# Minibinder design against a Prevotellaceae PH domain protein

The target was a PH domain protein from Prevotellaceae, possibly a single domain of a longer chain.

Target sequence: MLHTSYIFTQERGEQLLVIDRGRLARRQVVRLSEVVKVMPMKRLGGLSRFVMVVYGSDRMVAVEPENEDAFCKELMKRLKAYDETNE

Starting minibinder: MSYAAVMVKAYELLQAFQEVIPRASGADRARLESLYYQYEAKVLRIYNENQRARADRRSTRADFRRITREAASVYRYYVERFLRVERRVERREQ

Backbone model:
Amino acid sequence: MLHTSYIFTQERGEQLLVIDRGRLARRQVVRLSEVVKVMPMKRLGGLSRFVMVVYGSDRMVAVEPENEDAFCKELMKRLKAYDETNE
Amino acid sequence: MSYAAVMVKAYELLQAFQEVIPRASGADRARLESLYYQYEAKVLRIYNENQRARADRRSTRADFRRITREAASVYRYYVERFLRVERRVERREQ
Repeated sequence: MLHTSYIFTQERGEQLLVIDRGRLARRQVVRLSEVVKVMPMKRLGGLSRFVMVVYGSDRMVAVEPENEDAFCKELMKRLKAYDETNE
Repeated sequence: MSYAAVMVKAYELLQAFQEVIPRASGADRARLESLYYQYEAKVLRIYNENQRARADRRSTRADFRRITREAASVYRYYVERFLRVERRVERREQ
């Protein structure tokens, strides 16, 4: 399967998750301010894992980071920091 | 109900199947596994179609809602049978 990269970046104060699925697919950008729900999931048997991210107006994306625990920890850290600055 | 809301419910239902299946045995487990894989395949197909930005979201959403209701009904039927057995065991172990 094609290699997918998950990049946390910041542009003009906006926290972003960039999903790069290789040259044959468009890059997908998730604005962390628009994230509604993060759902870590397993397939039956626990052999493969993914994270469902619900965002924006009726959008969602399933991501399969190599280190799910590290990915979720970083995502939640950036989500928490964003919430603290928007009180 | 929106597409994302139905998809969230669908994945929550898939998770519920995953939690029950290891506790079931025999024909009940085989039936639950079969239903899980059939439903999972439909959920994944709908997800992939909506990621391509060509699908008729209104038509797809209506079918998805119906399929999810059907899967939930079958899940509830088997959980009620299974939970009577598991309820006895779980109560005594606490």

All structures and changes in binding described here were predicted by computer, and none was measured in the lab.

## Y3M+Q15Y

Both mutations fell in the binder's first helix. Y3 had rested against target M60 and hydrogen-bonded to target D58 through its own backbone, while Q15 had touched target M41. The design was predicted to bind more weakly, and the starting sequence remained the working design. No reliable bound structure emerged. Losing a ring at position 3 or adding a bulky one at position 15 could each have spoiled the fit.

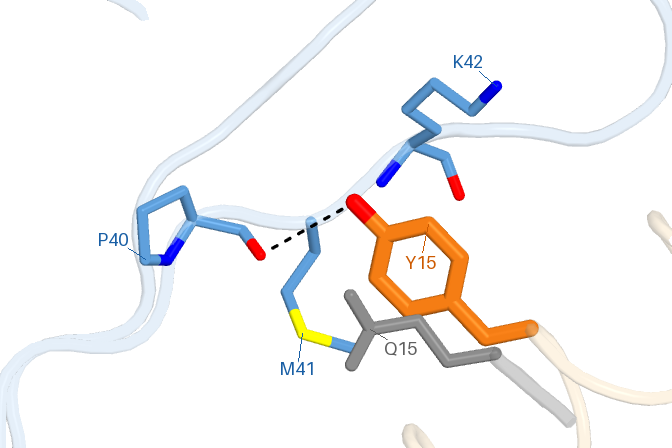
Q15Y near target P40, M41 and K42, with the old side chain in gray, the new one in orange and target residues in blue. Only one of the repeated predictions is pictured each time, with dashes for its possible hydrogen bonds; the text goes by what most predictions agree on, which may be fewer bonds.

## M7F+I21K

In helix 1, binder M7 had lain against target M60, and I21 against L44 in a target loop. The pair brought a large predicted loss and was dropped. The binder's placement became uncertain. Lysine may have been a poor partner for the nonpolar leucine, and phenylalanine is stiffer than methionine, but this design alone could not apportion the cost.

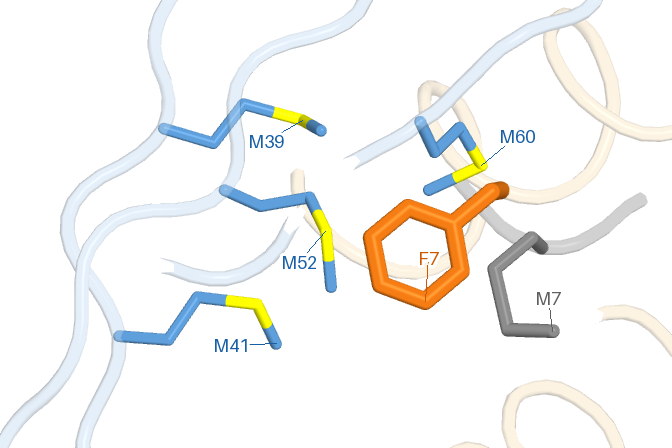
M7F with target M39, M41, M52 and M60.

## Y11R

Binder Y11, midway along helix 1, had sat on a patch formed by M41, F50 and M52 of the target's strands. With arginine there, the modelled interface deteriorated sharply, so tyrosine stayed. The complex could not be modelled with confidence. The likely reason was that a charged, flexible side chain had replaced a flat ring on a hydrophobic surface.

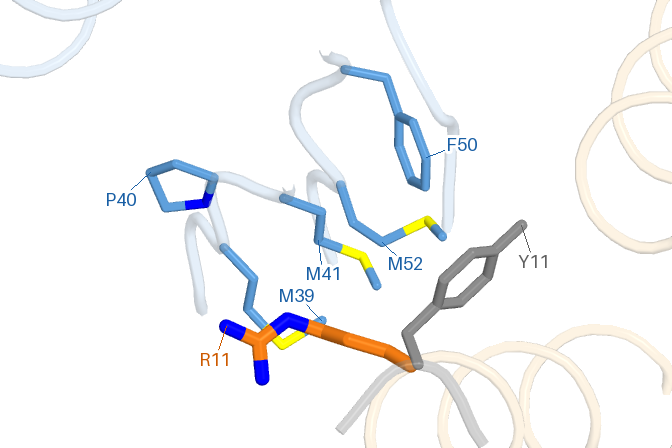
Y11R with target M39, P40, M41, F50 and M52.

## V8I+E40K

V8 in binder helix 1 had contacted target M39, and E40 in helix 2 had only grazed target R43. Predicted affinity decreased greatly, and neither mutation was kept. There was no dependable structure to inspect. The extra carbon of isoleucine might have crowded M39, or lysine might have been repelled by R43.

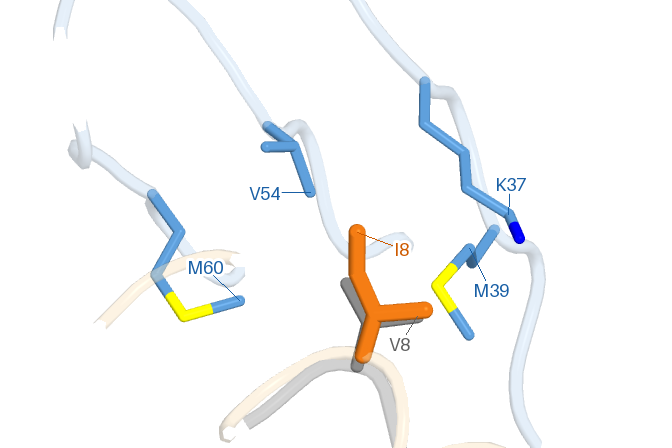
V8I, overlaid on the earlier design's pose, with target K37, M39, V54 and M60.

## Y47Q

Y47 in binder helix 2 had leaned on target V61 and A62 and made a hydrogen bond to the A62 backbone. Glutamine was computed to be unfavorable and was not adopted. Its contacts could not be established. Although glutamine can form hydrogen bonds, it probably could not supply the reach and broad packing surface of tyrosine.

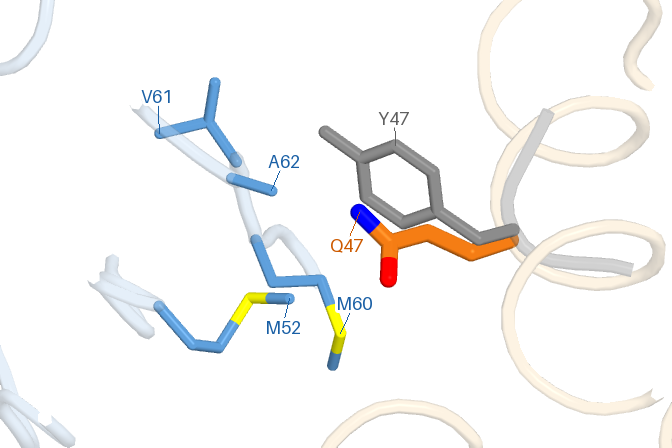
Y47Q with target M52, M60, V61 and A62.

## M7S+Y37H

Binder M7 had touched target M60, while Y37 in helix 2 had been one of the residues around target L44. The result was a predicted loss, leaving the working design unchanged. The binding mode was unresolved. Both replacements were smaller and more polar, so either could have left a hydrophobic target side chain less well covered.

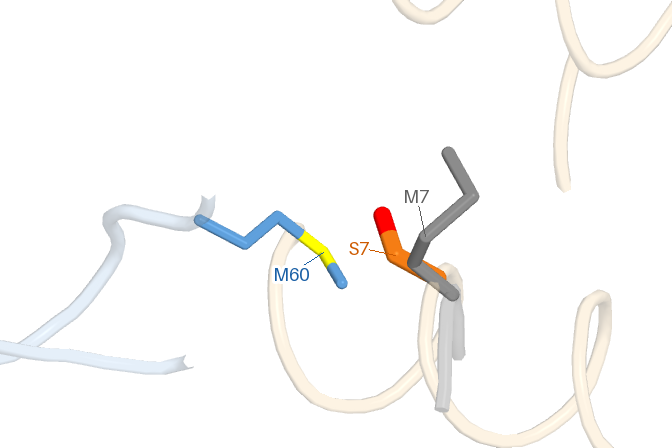
M7S beside target M60.

## V8N+Y36D

Binder V8 had met target M39. Y36, in helix 2, had both contacted target L44 and hydrogen-bonded to its backbone. This design was predicted to bind far more weakly and was set aside. It yielded no trustworthy complex. Asparagine would bring a polar group to a methionine, and aspartate lacks the ring and length of tyrosine, so both were plausible causes.

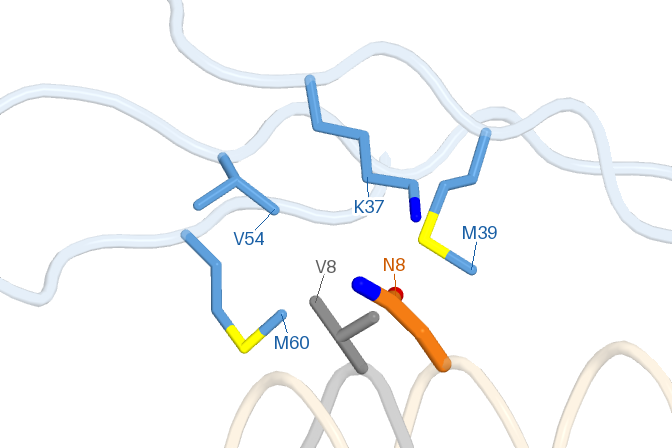
V8N, superimposed on the earlier design's pose, with target K37, M39, V54 and M60.

## A4E+Y37F

A4, at the start of binder helix 1, had nestled against target D58 and hydrogen-bonded to it through the binder backbone. Binder Y37 had touched target L44. The combination was computed to be strongly unfavorable and was discarded. No clear docking arrangement was found. A larger, negative side chain beside D58 seemed the likelier problem, although the loss of the Y37 hydroxyl was not tested separately.

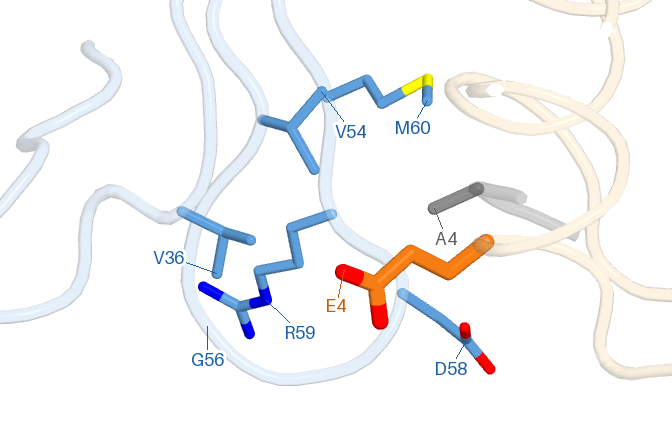
A4E with target V36, V54, G56, D58, R59 and M60.

## M7F

Here binder M7, the neighbor of target M60, was mutated by itself. The modelled interface deteriorated, and methionine was retained. The position of the new ring remained uncertain. Together with M7S+Y37H, this suggested a preference for a flexible, nonpolar side chain. The predicted loss was smaller than for M7F+I21K, implying that I21K had added a cost of its own.

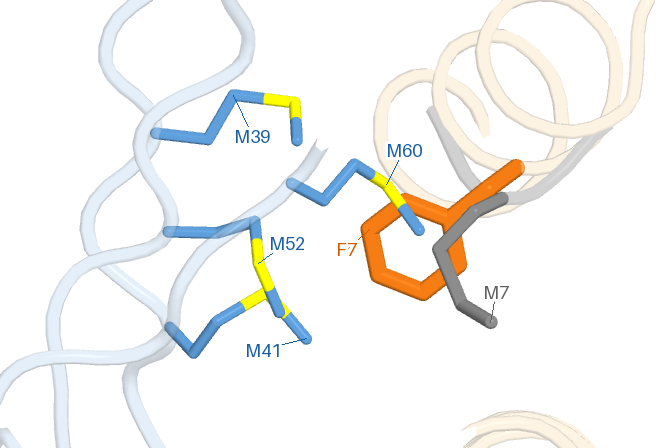
M7F with target M39, M41, M52 and M60.

## E40T

Binder E40 had made only marginal contact with target R43. Replacing it with threonine produced a large predicted loss, so glutamate stayed. No convincing bound structure was obtained, and so light a contact did not explain the size of the effect. Attraction to R43 may have mattered, which would also fit V8I+E40K, and threonine is less suited to helices.

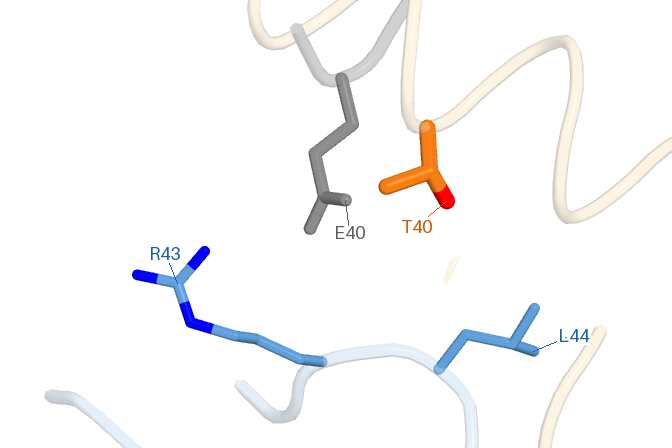
E40T, placed on the earlier design's pose, with target R43 and L44.

## R57M

R57, in a binder loop, had just brushed target D58. Predicted affinity was essentially unchanged, and the mutation was not carried forward. The methionine made no persistent contact with the target, and elsewhere the salt bridge between binder E12 and target K37 disappeared. Neither that bridge nor the arginine appeared to be essential.

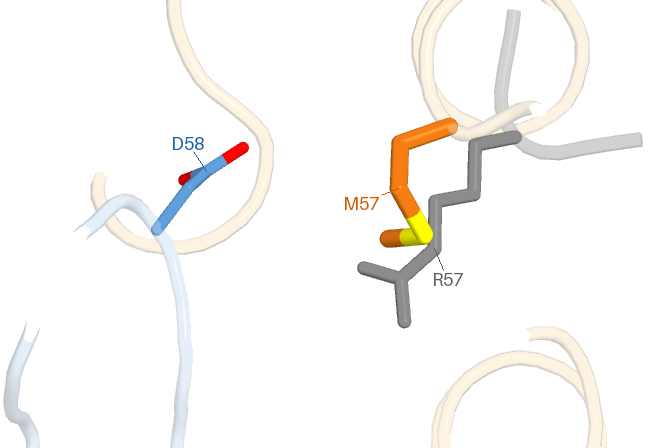
R57M near target D58.

## N50R

N50 in binder helix 2 had made no lasting contact with the target. With arginine there, the design was predicted to bind much more tightly, and it became the working design.

R50 formed a salt bridge with target D58 and a hydrogen bond to that residue's backbone. Arginine's length and positively charged tip probably let it span a gap that asparagine could not, securing a loop already held by binder S2, Y3 and A4.

Other contacts shifted too. Binder Q15 gained a hydrogen bond to the backbone of target P40, and binder R54 came to lie against target R59 despite their like charges. Binder Q18 lost contact with target R43, and the bridge from binder E12 to target K37 was lost.

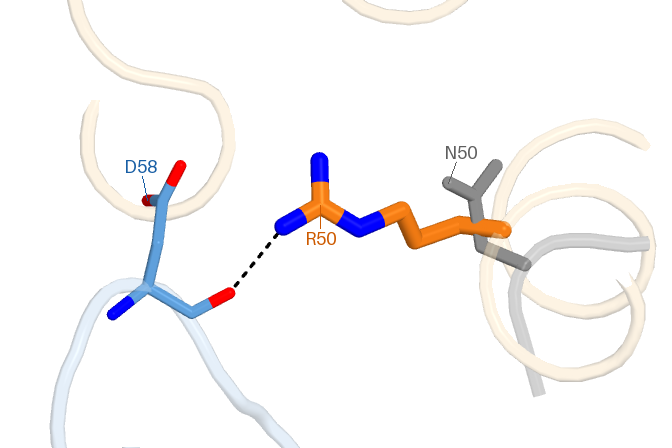
N50R with target D58.

## Y3F

Binder Y3 had lain against target M60, with its backbone hydrogen-bonded to target D58. Relative to the working design, now carrying R50, predicted affinity decreased steeply, and tyrosine was kept. The variant could not be placed reliably. The known contacts did not explain this, since phenylalanine retains both ring and backbone. The hydroxyl apparently had some other role, which might also have contributed to the outcome of Y3M+Q15Y.

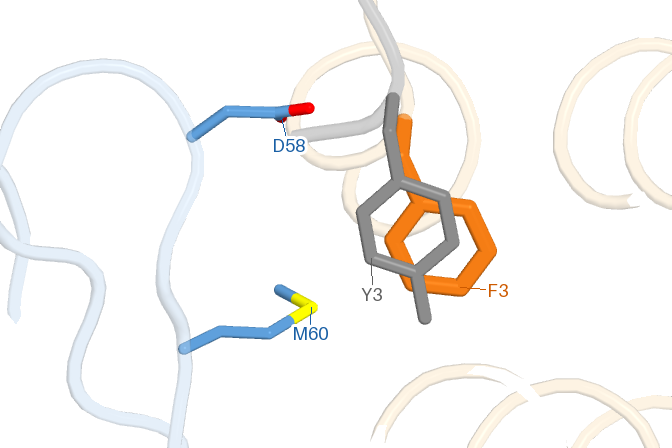
Y3F with target D58 and M60.

## Y11F+Q18I

In helix 1, binder Y11 had covered target M41, F50 and M52. Q18 had touched target K42 and L44 and hydrogen-bonded to the K42 backbone. The modelled interface improved, and both mutations joined N50R in the working design.

F11 kept the same hydrophobic partners. I18 gave up the hydrogen bond but lay along target K42, R43 and L44. Binder Q15 switched its hydrogen bond from the backbone of target P40 to that of K42, and binder E40 formed a salt bridge with target R43.

Phenylalanine may have suited the nonpolar patch better, or isoleucine may have fitted the leucine and the aliphatic stems of K42 and R43 while Q15 took over the polar role. Neither mutation was tested alone, so the credit belonged to the pair.

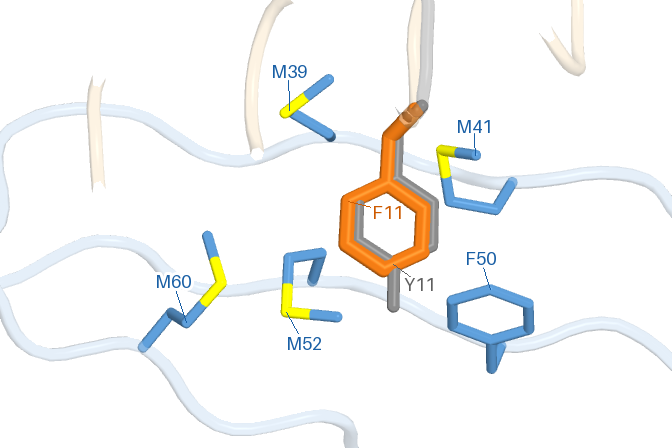
Y11F with target M39, M41, F50, M52 and M60.

## Y47V

In the working design, binder Y47 had contacted target M52, M60, V61 and A62, with its hydrogen bond to the A62 backbone intact. Valine was computed to be highly unfavorable and was rejected. It made no stable contact with the target. Binder S2 also lost its hydrogen bond to target D58, although the bridge from binder E12 to target K37 returned. As with glutamine, the likely problem was the loss of a long aromatic side chain that could both pack and hydrogen-bond.

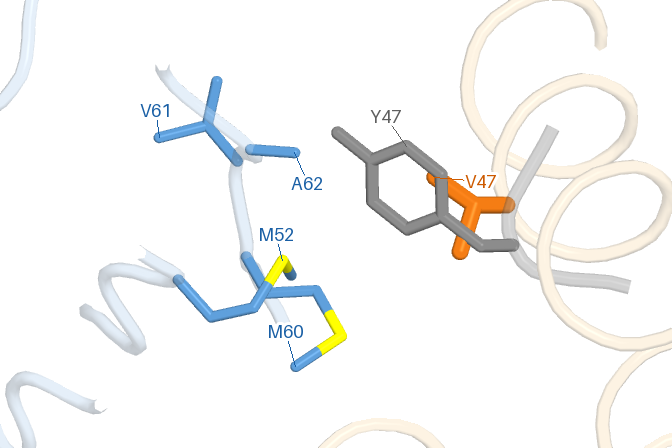
Y47V with target M52, M60, V61 and A62.

## A55E+S73T

Neither A55 in binder helix 2 nor S73 in helix 3 had consistently touched the target. The pair was computed to be roughly neutral and was not taken up. E55 and T73 likewise made no steady contacts, which probably explained the tolerance.

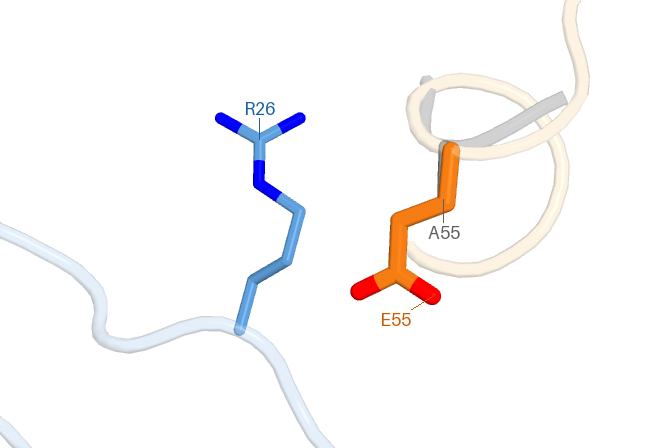
A55E with target R26.

## S2R

S2, in the binder's N-terminal loop, had hydrogen-bonded to target D58. Arginine gave no appreciable predicted gain or loss, so serine remained. R2 rested against D58 without a hydrogen bond or salt bridge. Comparison with N50R suggested that a positive charge near D58 helped only when positioned to pair with it.

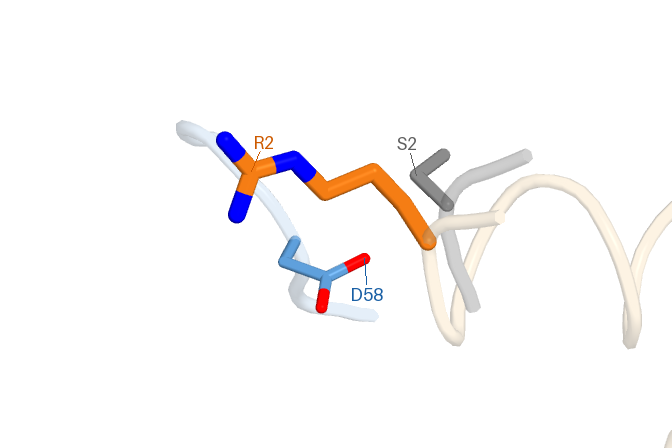
S2R beside target D58.

## The final design

The best design overall was Y11F+Q18I+N50R. It was predicted to bind far more tightly than the starting minibinder, and its interface was modelled with confidence.

Final sequence: MSYAAVMVKAFELLQAFIEVIPRASGADRARLESLYYQYEAKVLRIYNERQRARADRRSTRADFRRITREAASVYRYYVERFLRVERRVERREQ

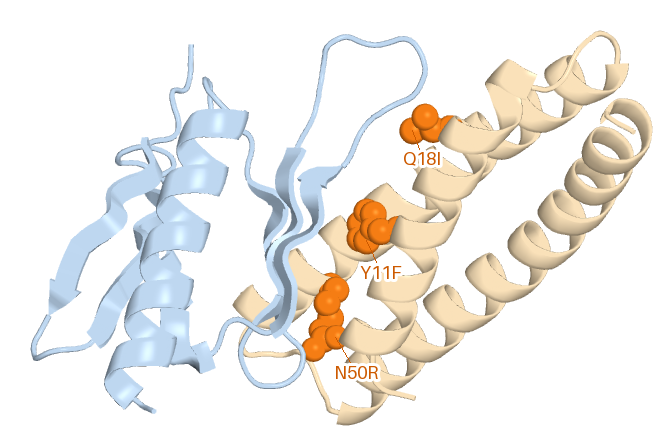
The final complex, with the target in pale blue, the binder in pale orange and side chains that differ from the start as orange spheres.

## What this target wants from a binder

The predictions favored nonpolar coverage of the target's strands. Binder position 11 needed an aromatic ring over target M41, F50 and M52, and position 47 a tyrosine able to pack and reach the A62 backbone. Beside target M60, binder Y3 and M7 were preferred even to phenylalanine. Binder V8 contacted target K37 and M39, though it was never varied alone.

At target D58, the predictions favored arginine at binder position 50, the clearest single gain, alongside backbone hydrogen bonds from Y3 and a small A4. At the target loop from K42 to L44, the favored arrangement placed binder I18, I21, Y36 and Y37 around the leucine, with Q15 bonding to the K42 backbone and E40 pairing with R43. Support for most of these loop contacts came from paired mutations.

The predictions argued against burying charge on hydrophobic patches, shortening Y47, removing the Y3 hydroxyl, replacing E40 and, less certainly, putting an acidic residue next to target D58. Binder positions 2, 55, 57 and 73 tolerated the substitutions tried, and the modelled salt bridge to target K37 appeared dispensable.